# A helical minibinder against hypoxanthine phosphoribosyltransferase

The starting design is an 83-residue minibinder that lays two helices across hypoxanthine phosphoribosyltransferase from Bacteroidota.

Target sequence: MILEDKHFIKYISNEQIQSAILKLGTEISDMYAAKNPLCIVVLQGAFMFAADLVKHFQYPVEIVFIKIKSYTGTQSGEIIHNENLPDVTNRNVIIIEDIIDTGNTLQYLMKNIKQQSPASVFTIALLQKQIEKPISADRVCFKIADTFVVGYGLDYNEIGRNLKDIWQLAE

Starting binder: NDAEIAILEQQLKSYEKGFMNLYQDVQERRKKNGGKDDDEDDDEMLEAARQFLMYAKAYLEFKIKEAKKKKKKKKKKKKKKKQ

Structure prediction before any mutation:
């Protein structure tokens, strides 16, 4: 498949993605039964993963959307797009991300959440890149090569988010 | 059954609330900036959340329809056994 100037080959099928989400979602639903979890969806790419994942909860869950934005010239370079995080005091928090490479963004988010003394924080990612000593999520659906990927919410220059499969850059 | 339908309807309300809270947060930030919204990421963020709601809502509405069909079939089967 060609997107603009790059060649992509199919990497993870939608069937594989849905099978992994079924296993994960069943586990998380059982784990958080009667705990009233708060799901924090880290936009943008996680919207499709989160939509498929929450289908497997056997009870209603609260959903909050955030985005972590980097600003050039700041010391941290990151802020949470909702200027105030939701009130997570004594909440069982589930963070849902699309892809983790170094985990620096995840670590920054967890620091800010933990300052509010939540009851627990659990982290979920669809993809984790295999790099040197990453900060990893508590659950990862697929550990992948350090390659560029598109589809299932992930984009290349605002293209490919709506693809049902995950495709990798072919070179 | 009625409990299954109620759970699904509550899930739908929760997804809708998540989107509306984000929408309101963006509008409040825009008011603080005097109505100037030059942050392209806000529009992309709202669109991603809208797509989440669209996918999740369609699924839940389908499941509610299926649950109501099962309820109707059980009522029809139960009435046949009484006669």
């Amino acid at each position: 498949m060609i997107l603009e100037d790059k060649h992509f080959i199919k990497y993870i099928s939608n069937e594989q993605i849905q099978s992994a989400i079924l296993k994960l979602g069943t586990e998380i639903s059982d784990m958080y039964a009667a705990k009233n979890p708060l799901c924090i969806v880290v936009l943008q790419g996680a919207f499709m993963f989160a939509a498929d994942l929450v289908k497997h909860f056997q009870y209603p869950v609260e959903i909050v959307f955030i985005k972590i934005k980097s600003y050039t010239g700041t010391q941290s370079g990151e802020i949470i797009h909702n200027e105030n995080l939701p009130d997570v005091t004594n909440r069982n928090v589930i963070i849902i991300e699309d892809i983790i490479d170094t985990g620096n963004t995840l670590q920054y988010l967890m620091k800010n959440i933990k300052q509010q003394s939540p009851a627990s924080v659990f982290t979920i990612a669809l993809l984790q890149k295999q790099i040197e000593k990453p900060i990893s999520a508590d659950r990862v659906c697929f550990k992948i090569a350090d390659t560029f990927v598109v589809g299932y919410g992930l984009d290349y220059n605002e293209i490919g988010r709506n693809l049902k499969d995950i495709w990798q850059l072919a070179e | 059954n009625d409990a299954e339908i109620a759970i699904l309807e509550q899930q739908l309300k929760s997804y809708e609330k998540g989107f509306m809270n984000l929408y309101q947060d963006v509008q409040e930030r825009r008011k603080k900036n005097g109505g100037k919204d030059d942050d392209e990421d806000d529009d992309e963020m709202l669109e991603a959340a809208r797509q989440f709601l669209m996918y999740a809502k369609a699924y839940l509405e389908f499941k509610i329809k299926e649950a109501k069909k099962k309820k109707k079939k059980k009522k029809k089967k139960k009435k046949k056994k009484k006669q």

Helix 1 runs along the target's loop from Phe57 to Val61, hydrogen bonding to its backbone. Helix 2 sets the binder's Phe52 into a hydrophobic patch between a target helix and strand, while its acidic beginning faces target Lys67 and Lys69.

All structures and effects on binding described here come from a prediction model, not from the bench. Each trial mutates the best binder so far, the incumbent.

## The hydrophobic patch and its flanks

Trial 1 combines Gln11→Leu and Phe52→Trp. The glutamine hydrogen bonds to the backbone of target Phe57 and Tyr59, and the phenylalanine nestles among target Phe47, Ala50, Ala51, Val54, Ile63 and Phe65. The pair is predicted to be very harmful, leaving no reliable placement for the binder. Leucine cannot make those hydrogen bonds and tryptophan may overfill the patch, so either could be responsible.

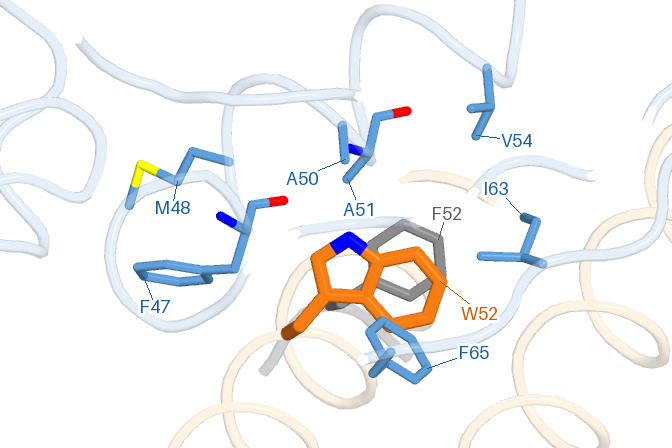
Phe52→Trp among target Phe47, Ala51, Val54, Ile63 and Phe65, with the old side chain gray, the new one orange and target residues blue. Throughout, dashed lines are the polar contacts of just the one model drawn; the discussion ignores those that don't recur across predictions.

Trial 2 pairs Phe52→Trp with Tyr55→Asn, replacing a ring that rests on target Phe47 and Met48. By the model, this variant is far less likely to bind. It finds no settled position, and suspicion falls on the tryptophan common to both trials, although neither isolates it.

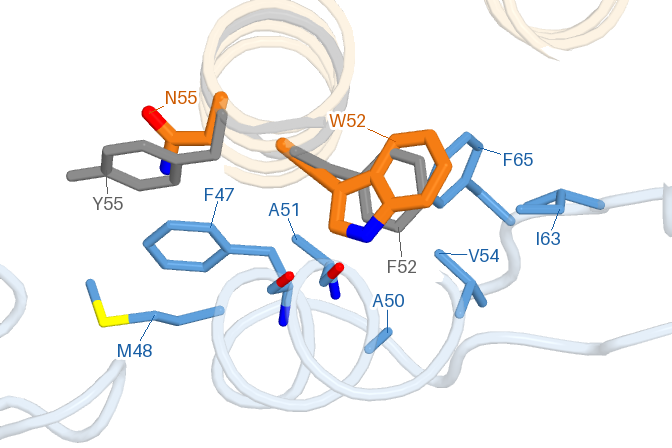
Phe52→Trp and Tyr55→Asn, laid onto the earlier pose, near target Phe47, Met48, Val54 and Phe65.

Trial 3 makes Met45→Ser and Tyr55→Ser. The methionine touches target Leu43, Lys67 and His81, and the tyrosine covers target Phe47 and Met48. The change is predicted to be helpful, and this variant becomes the incumbent. Ser45 only grazes target Leu43, Gln44 and Lys67, Ser55 brushes target Ala51, Asp52 and Lys55, and the binder's Asp42 gains a salt bridge to target Lys67. Shedding bulk may let helix 2 seat better, though the credit belongs to the pair.

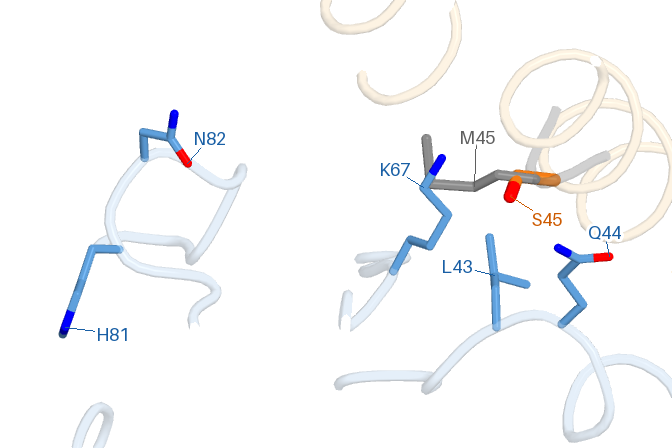
Met45→Ser beside target Leu43, Gln44, Lys67 and His81.

Trial 4 introduces Leu22→Glu and Ala49→Val, where both original side chains lean on target Phe65. The model makes the result far less likely to bind and gives it no dependable pose. Glutamate probably pays for burying charge against a ring, and valine may crowd a close approach.

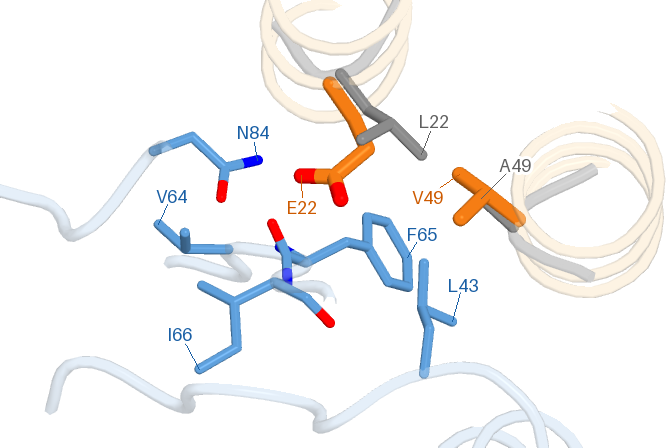
Leu22→Glu and Ala49→Val, laid onto the earlier pose, around target Leu43, Phe65 and Asn84.

## The loops at the rim

Trial 5 tests Ile7→Phe and Gln51→Leu. In the incumbent, the isoleucine contacts target Pro60 and the glutamine lies on target Phe47. These mutations are predicted to be harmful. Phe7 spreads over target Gln58, Tyr59 and Pro60, Leu51 stays on target Phe47, and the binder's Phe52 regains contact with that ring. The added contacts do not explain the loss.

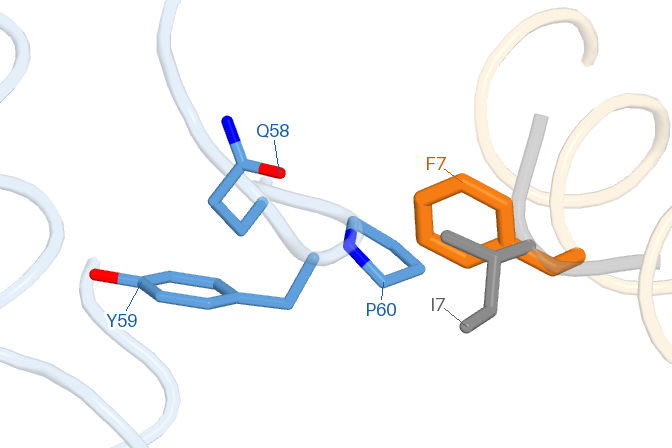
Ile7→Phe against target Gln58, Tyr59 and Pro60.

Trial 6 brings Asp41→His, at a residue touching target Lys67, and Ala48→Gly, at one tucked against target Gln44 and Phe47. Binding becomes much less likely, by the model, and the docking is uncertain. Plausibly, losing a negative charge near lysine is costly, or glycine removes a useful methyl group and loosens the helix.

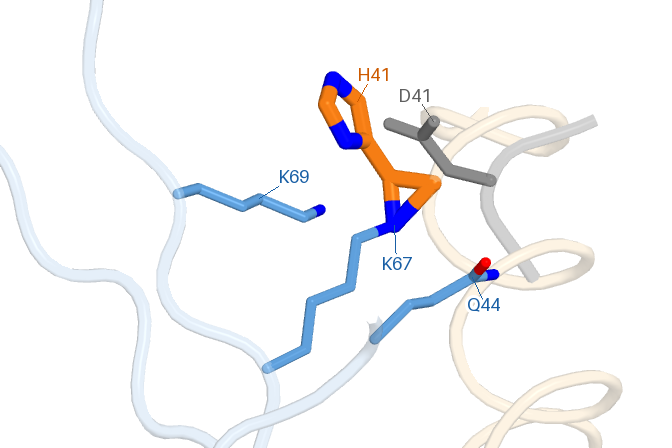
Asp41→His near target Gln44, Lys67 and Lys69.

Trial 7 makes Gln11→Glu and Ser55→Asn. Here the glutamine rests on target Pro60, and the serine lightly meets target Ala51, Asp52 and Lys55. The combination is predicted to be very harmful, with no trustworthy complex to inspect. Glutamate cannot donate hydrogen bonds to the loop's carbonyls, and asparagine suits helices poorly; either might matter.

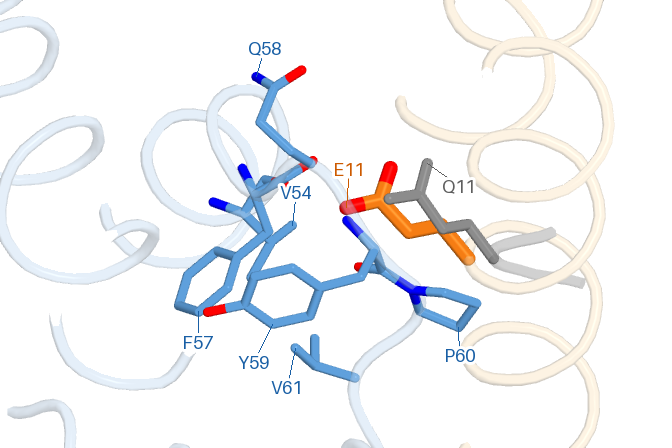
Gln11→Glu, laid onto the earlier pose, beside target Phe57, Tyr59 and Pro60.

Trial 8 removes two acids through Asp42→Gln and Glu44→Thr. The aspartate forms the salt bridge to target Lys67, while the glutamate lies against target Gln44, near the like charge of target Glu158. This variant is far less likely to bind, by the model, which cannot place it firmly. Any relief of repulsion seems outweighed, perhaps by the lost salt bridge or threonine's shorter reach.

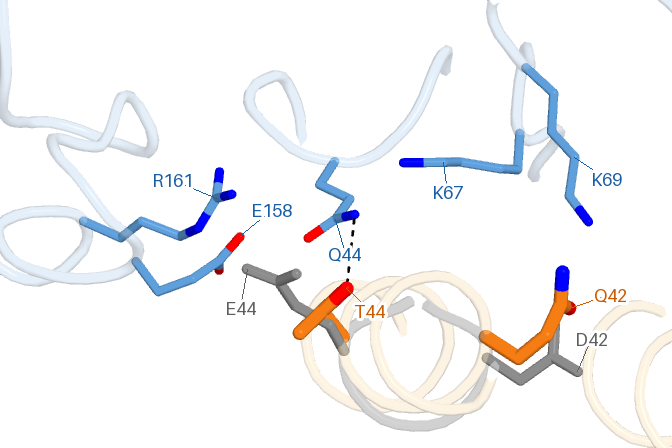
Asp42→Gln and Glu44→Thr with target Gln44, Lys67, Lys69 and Glu158.

## Between the target's helix and strand

Trial 9 combines Tyr15→Gln and Phe52→Leu. Both rings contact target Val54 and Ile63, and the phenylalanine also reaches target Ala50, Ala51 and Phe65. Replacing them is predicted to be severely harmful. No clear binding mode survives, suggesting that this patch needs at least one of these broad aromatic faces.

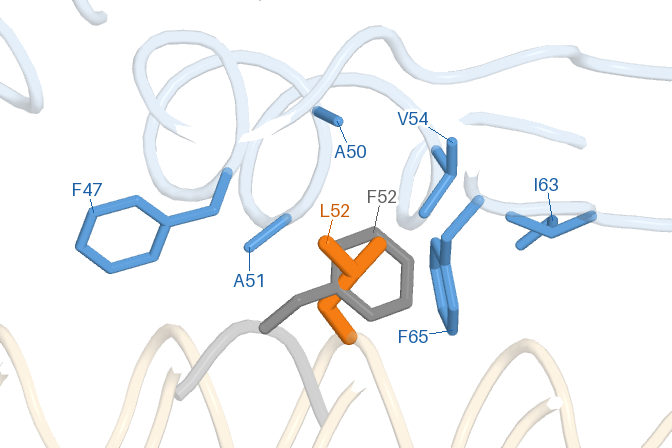
Phe52→Leu among target Ala50, Ala51, Val54, Ile63 and Phe65.

Trial 10 tries Ser45→Glu and Ala49→Thr. The serine skims target Leu43, Gln44 and Lys67, and the alanine abuts target Phe65. By the model, the variant is much less likely to bind, and its position is unresolved. Threonine branches like the valine of trial 4 and may be equally hard to fit, but both came with a new glutamate that could be the cause.

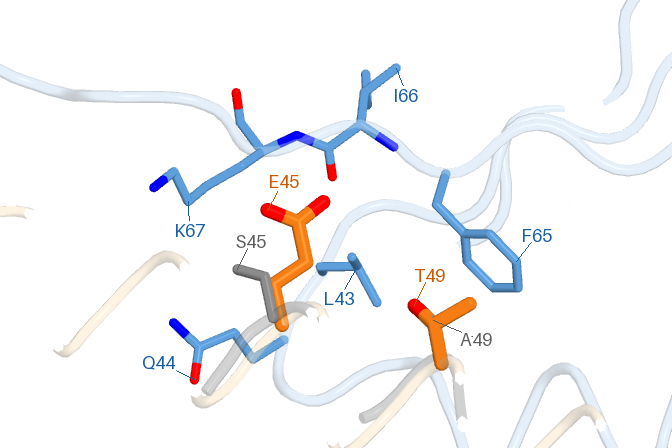
Ser45→Glu and Ala49→Thr, laid onto the earlier pose, near target Leu43, Phe65 and Lys67.

Trial 11 joins Gln51→Leu, over target Phe47, with Phe52→His, in the patch around target Val54, Ile63 and Phe65. The pair is predicted to be strongly harmful and yields no convincing pose. Histidine is probably too polar for this site, although the leucine, also present in trial 5, may contribute.

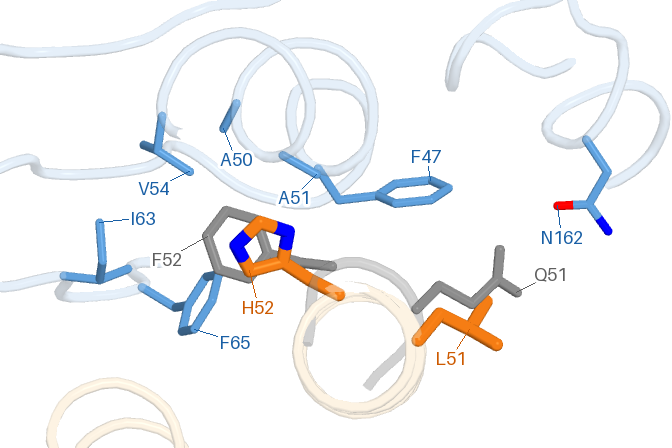
Gln51→Leu and Phe52→His with target Phe47, Val54, Ile63, Phe65 and Asn162.

Trial 12 makes Ser14→Ala and Ala56→Val. The serine hydrogen bonds to the backbone of target Val61, whereas the alanine has no consistent partner. The variant is far more likely to bind, by the model, and becomes the incumbent. Val56 now meets target Ala51 and Lys55, Ala14 just grazes target Val61, and the binder's Ile7 eases off target Pro60. Valine may extend the hydrophobic contact and alanine may steady helix 1, but their contributions cannot be separated.

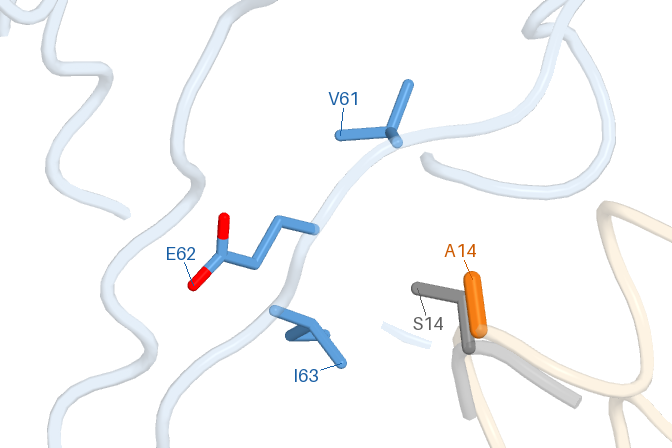
Ser14→Ala beside target Val61, Glu62 and Ile63.

## Helix 1 along the target's Pro60 loop

Trial 13 introduces Ile7→Thr and Gln10→Glu. The isoleucine now only brushes target Gln58, Tyr59 and Pro60, and the glutamine lies on that proline. The mutations are predicted to be harmless but bring no gain, so the incumbent stays. Both new residues repeat the old contacts, as might be expected at a tolerant edge.

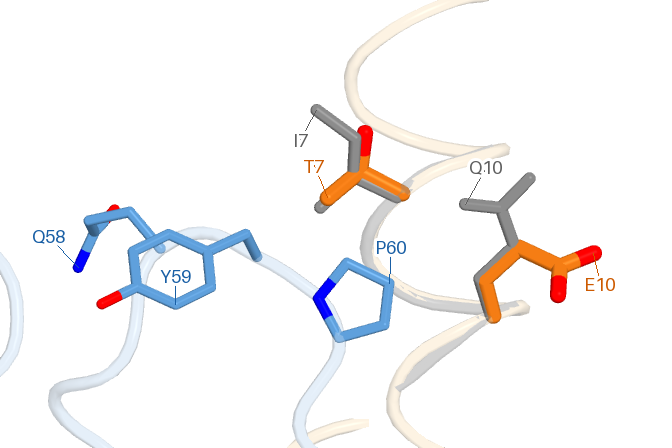
Ile7→Thr and Gln10→Glu along target Gln58, Tyr59 and Pro60.

Trial 14 tests Tyr15→Phe and Gln51→Met. The tyrosine contacts target Val54 and Ile63 and hydrogen bonds to that valine's backbone, while the glutamine covers target Phe47. The model finds binding about as likely as before, and the incumbent is kept. Phe15 touches target Val54, Val61 and Ile63, and Met51 remains on target Phe47. The ring at position 15 thus appears to matter more than its hydroxyl.

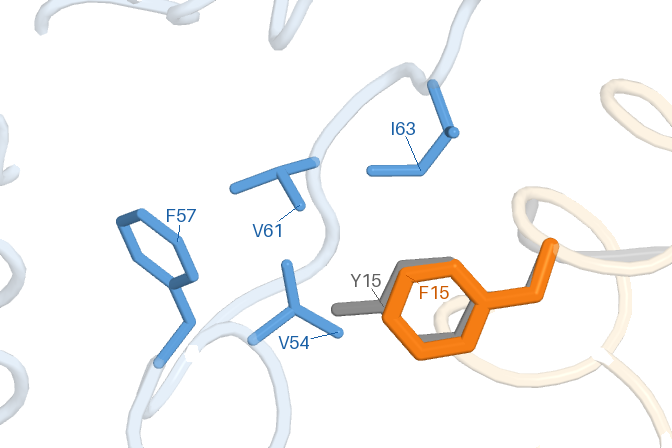
Tyr15→Phe among target Val54, Phe57, Val61 and Ile63.

Trial 15 pairs Gln10→Glu, on target Pro60, with Gln83→Asn at the binder's tail, which makes no lasting contact. This is predicted to be harmless, without displacing the incumbent. Glutamate keeps the proline contact, presumably because it matches glutamine in shape, and the tail stays free.

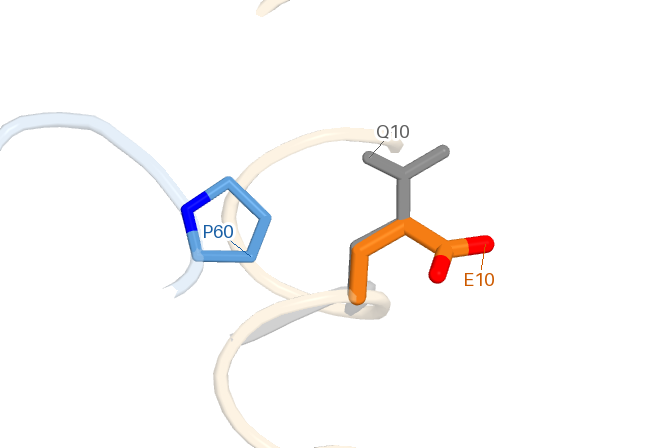
Gln10→Glu against target Pro60.

## The whole interface

The best design comes from trial 12 and carries Ser14→Ala, Met45→Ser, Tyr55→Ser and Ala56→Val. By the model, it is far more likely to bind than the start, and its interface is confidently predicted.

Final binder: NDAEIAILEQQLKAYEKGFMNLYQDVQERRKKNGGKDDDEDDDESLEAARQFLMSVKAYLEFKIKEAKKKKKKKKKKKKKKKQ

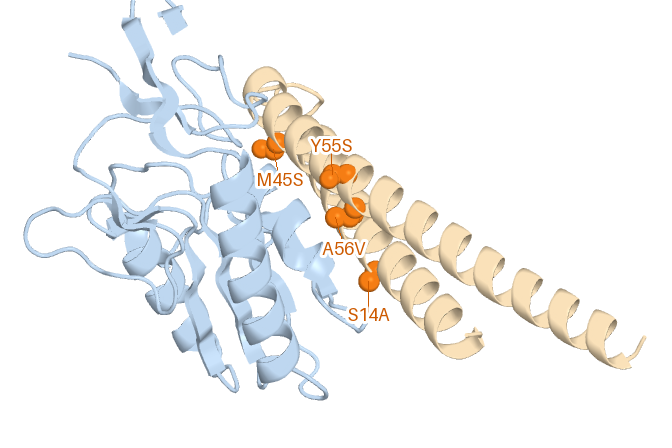
The final complex, with the target pale blue, the binder pale orange and side chains that differ from the start as orange spheres.

Because mutations came in pairs, preferences at single positions are inferences. The predictions favor a binder anchored by Phe52 and a tyrosine or phenylalanine at 15, both over target Val54 and Ile63. Around them, the binder's Leu22 and Ala49 meet target Phe65, its Ala48 meets target Phe47, and its Val56 meets target Ala51 and Lys55. Small residues suit binder positions 14, 45 and 55. The favored polar features are the binder's Gln11, bonding to the target's loop backbone, and the acidic start of helix 2 near target Gln44 and Lys67. Threonine at binder position 7, glutamate at 10 and methionine at 51 appear tolerated.

The predictions argue against replacing the binder's Phe52 or Gln11, putting charge or branched bulk against target Phe65, stripping acids from helix 2, or enlarging rim residues simply to add contact.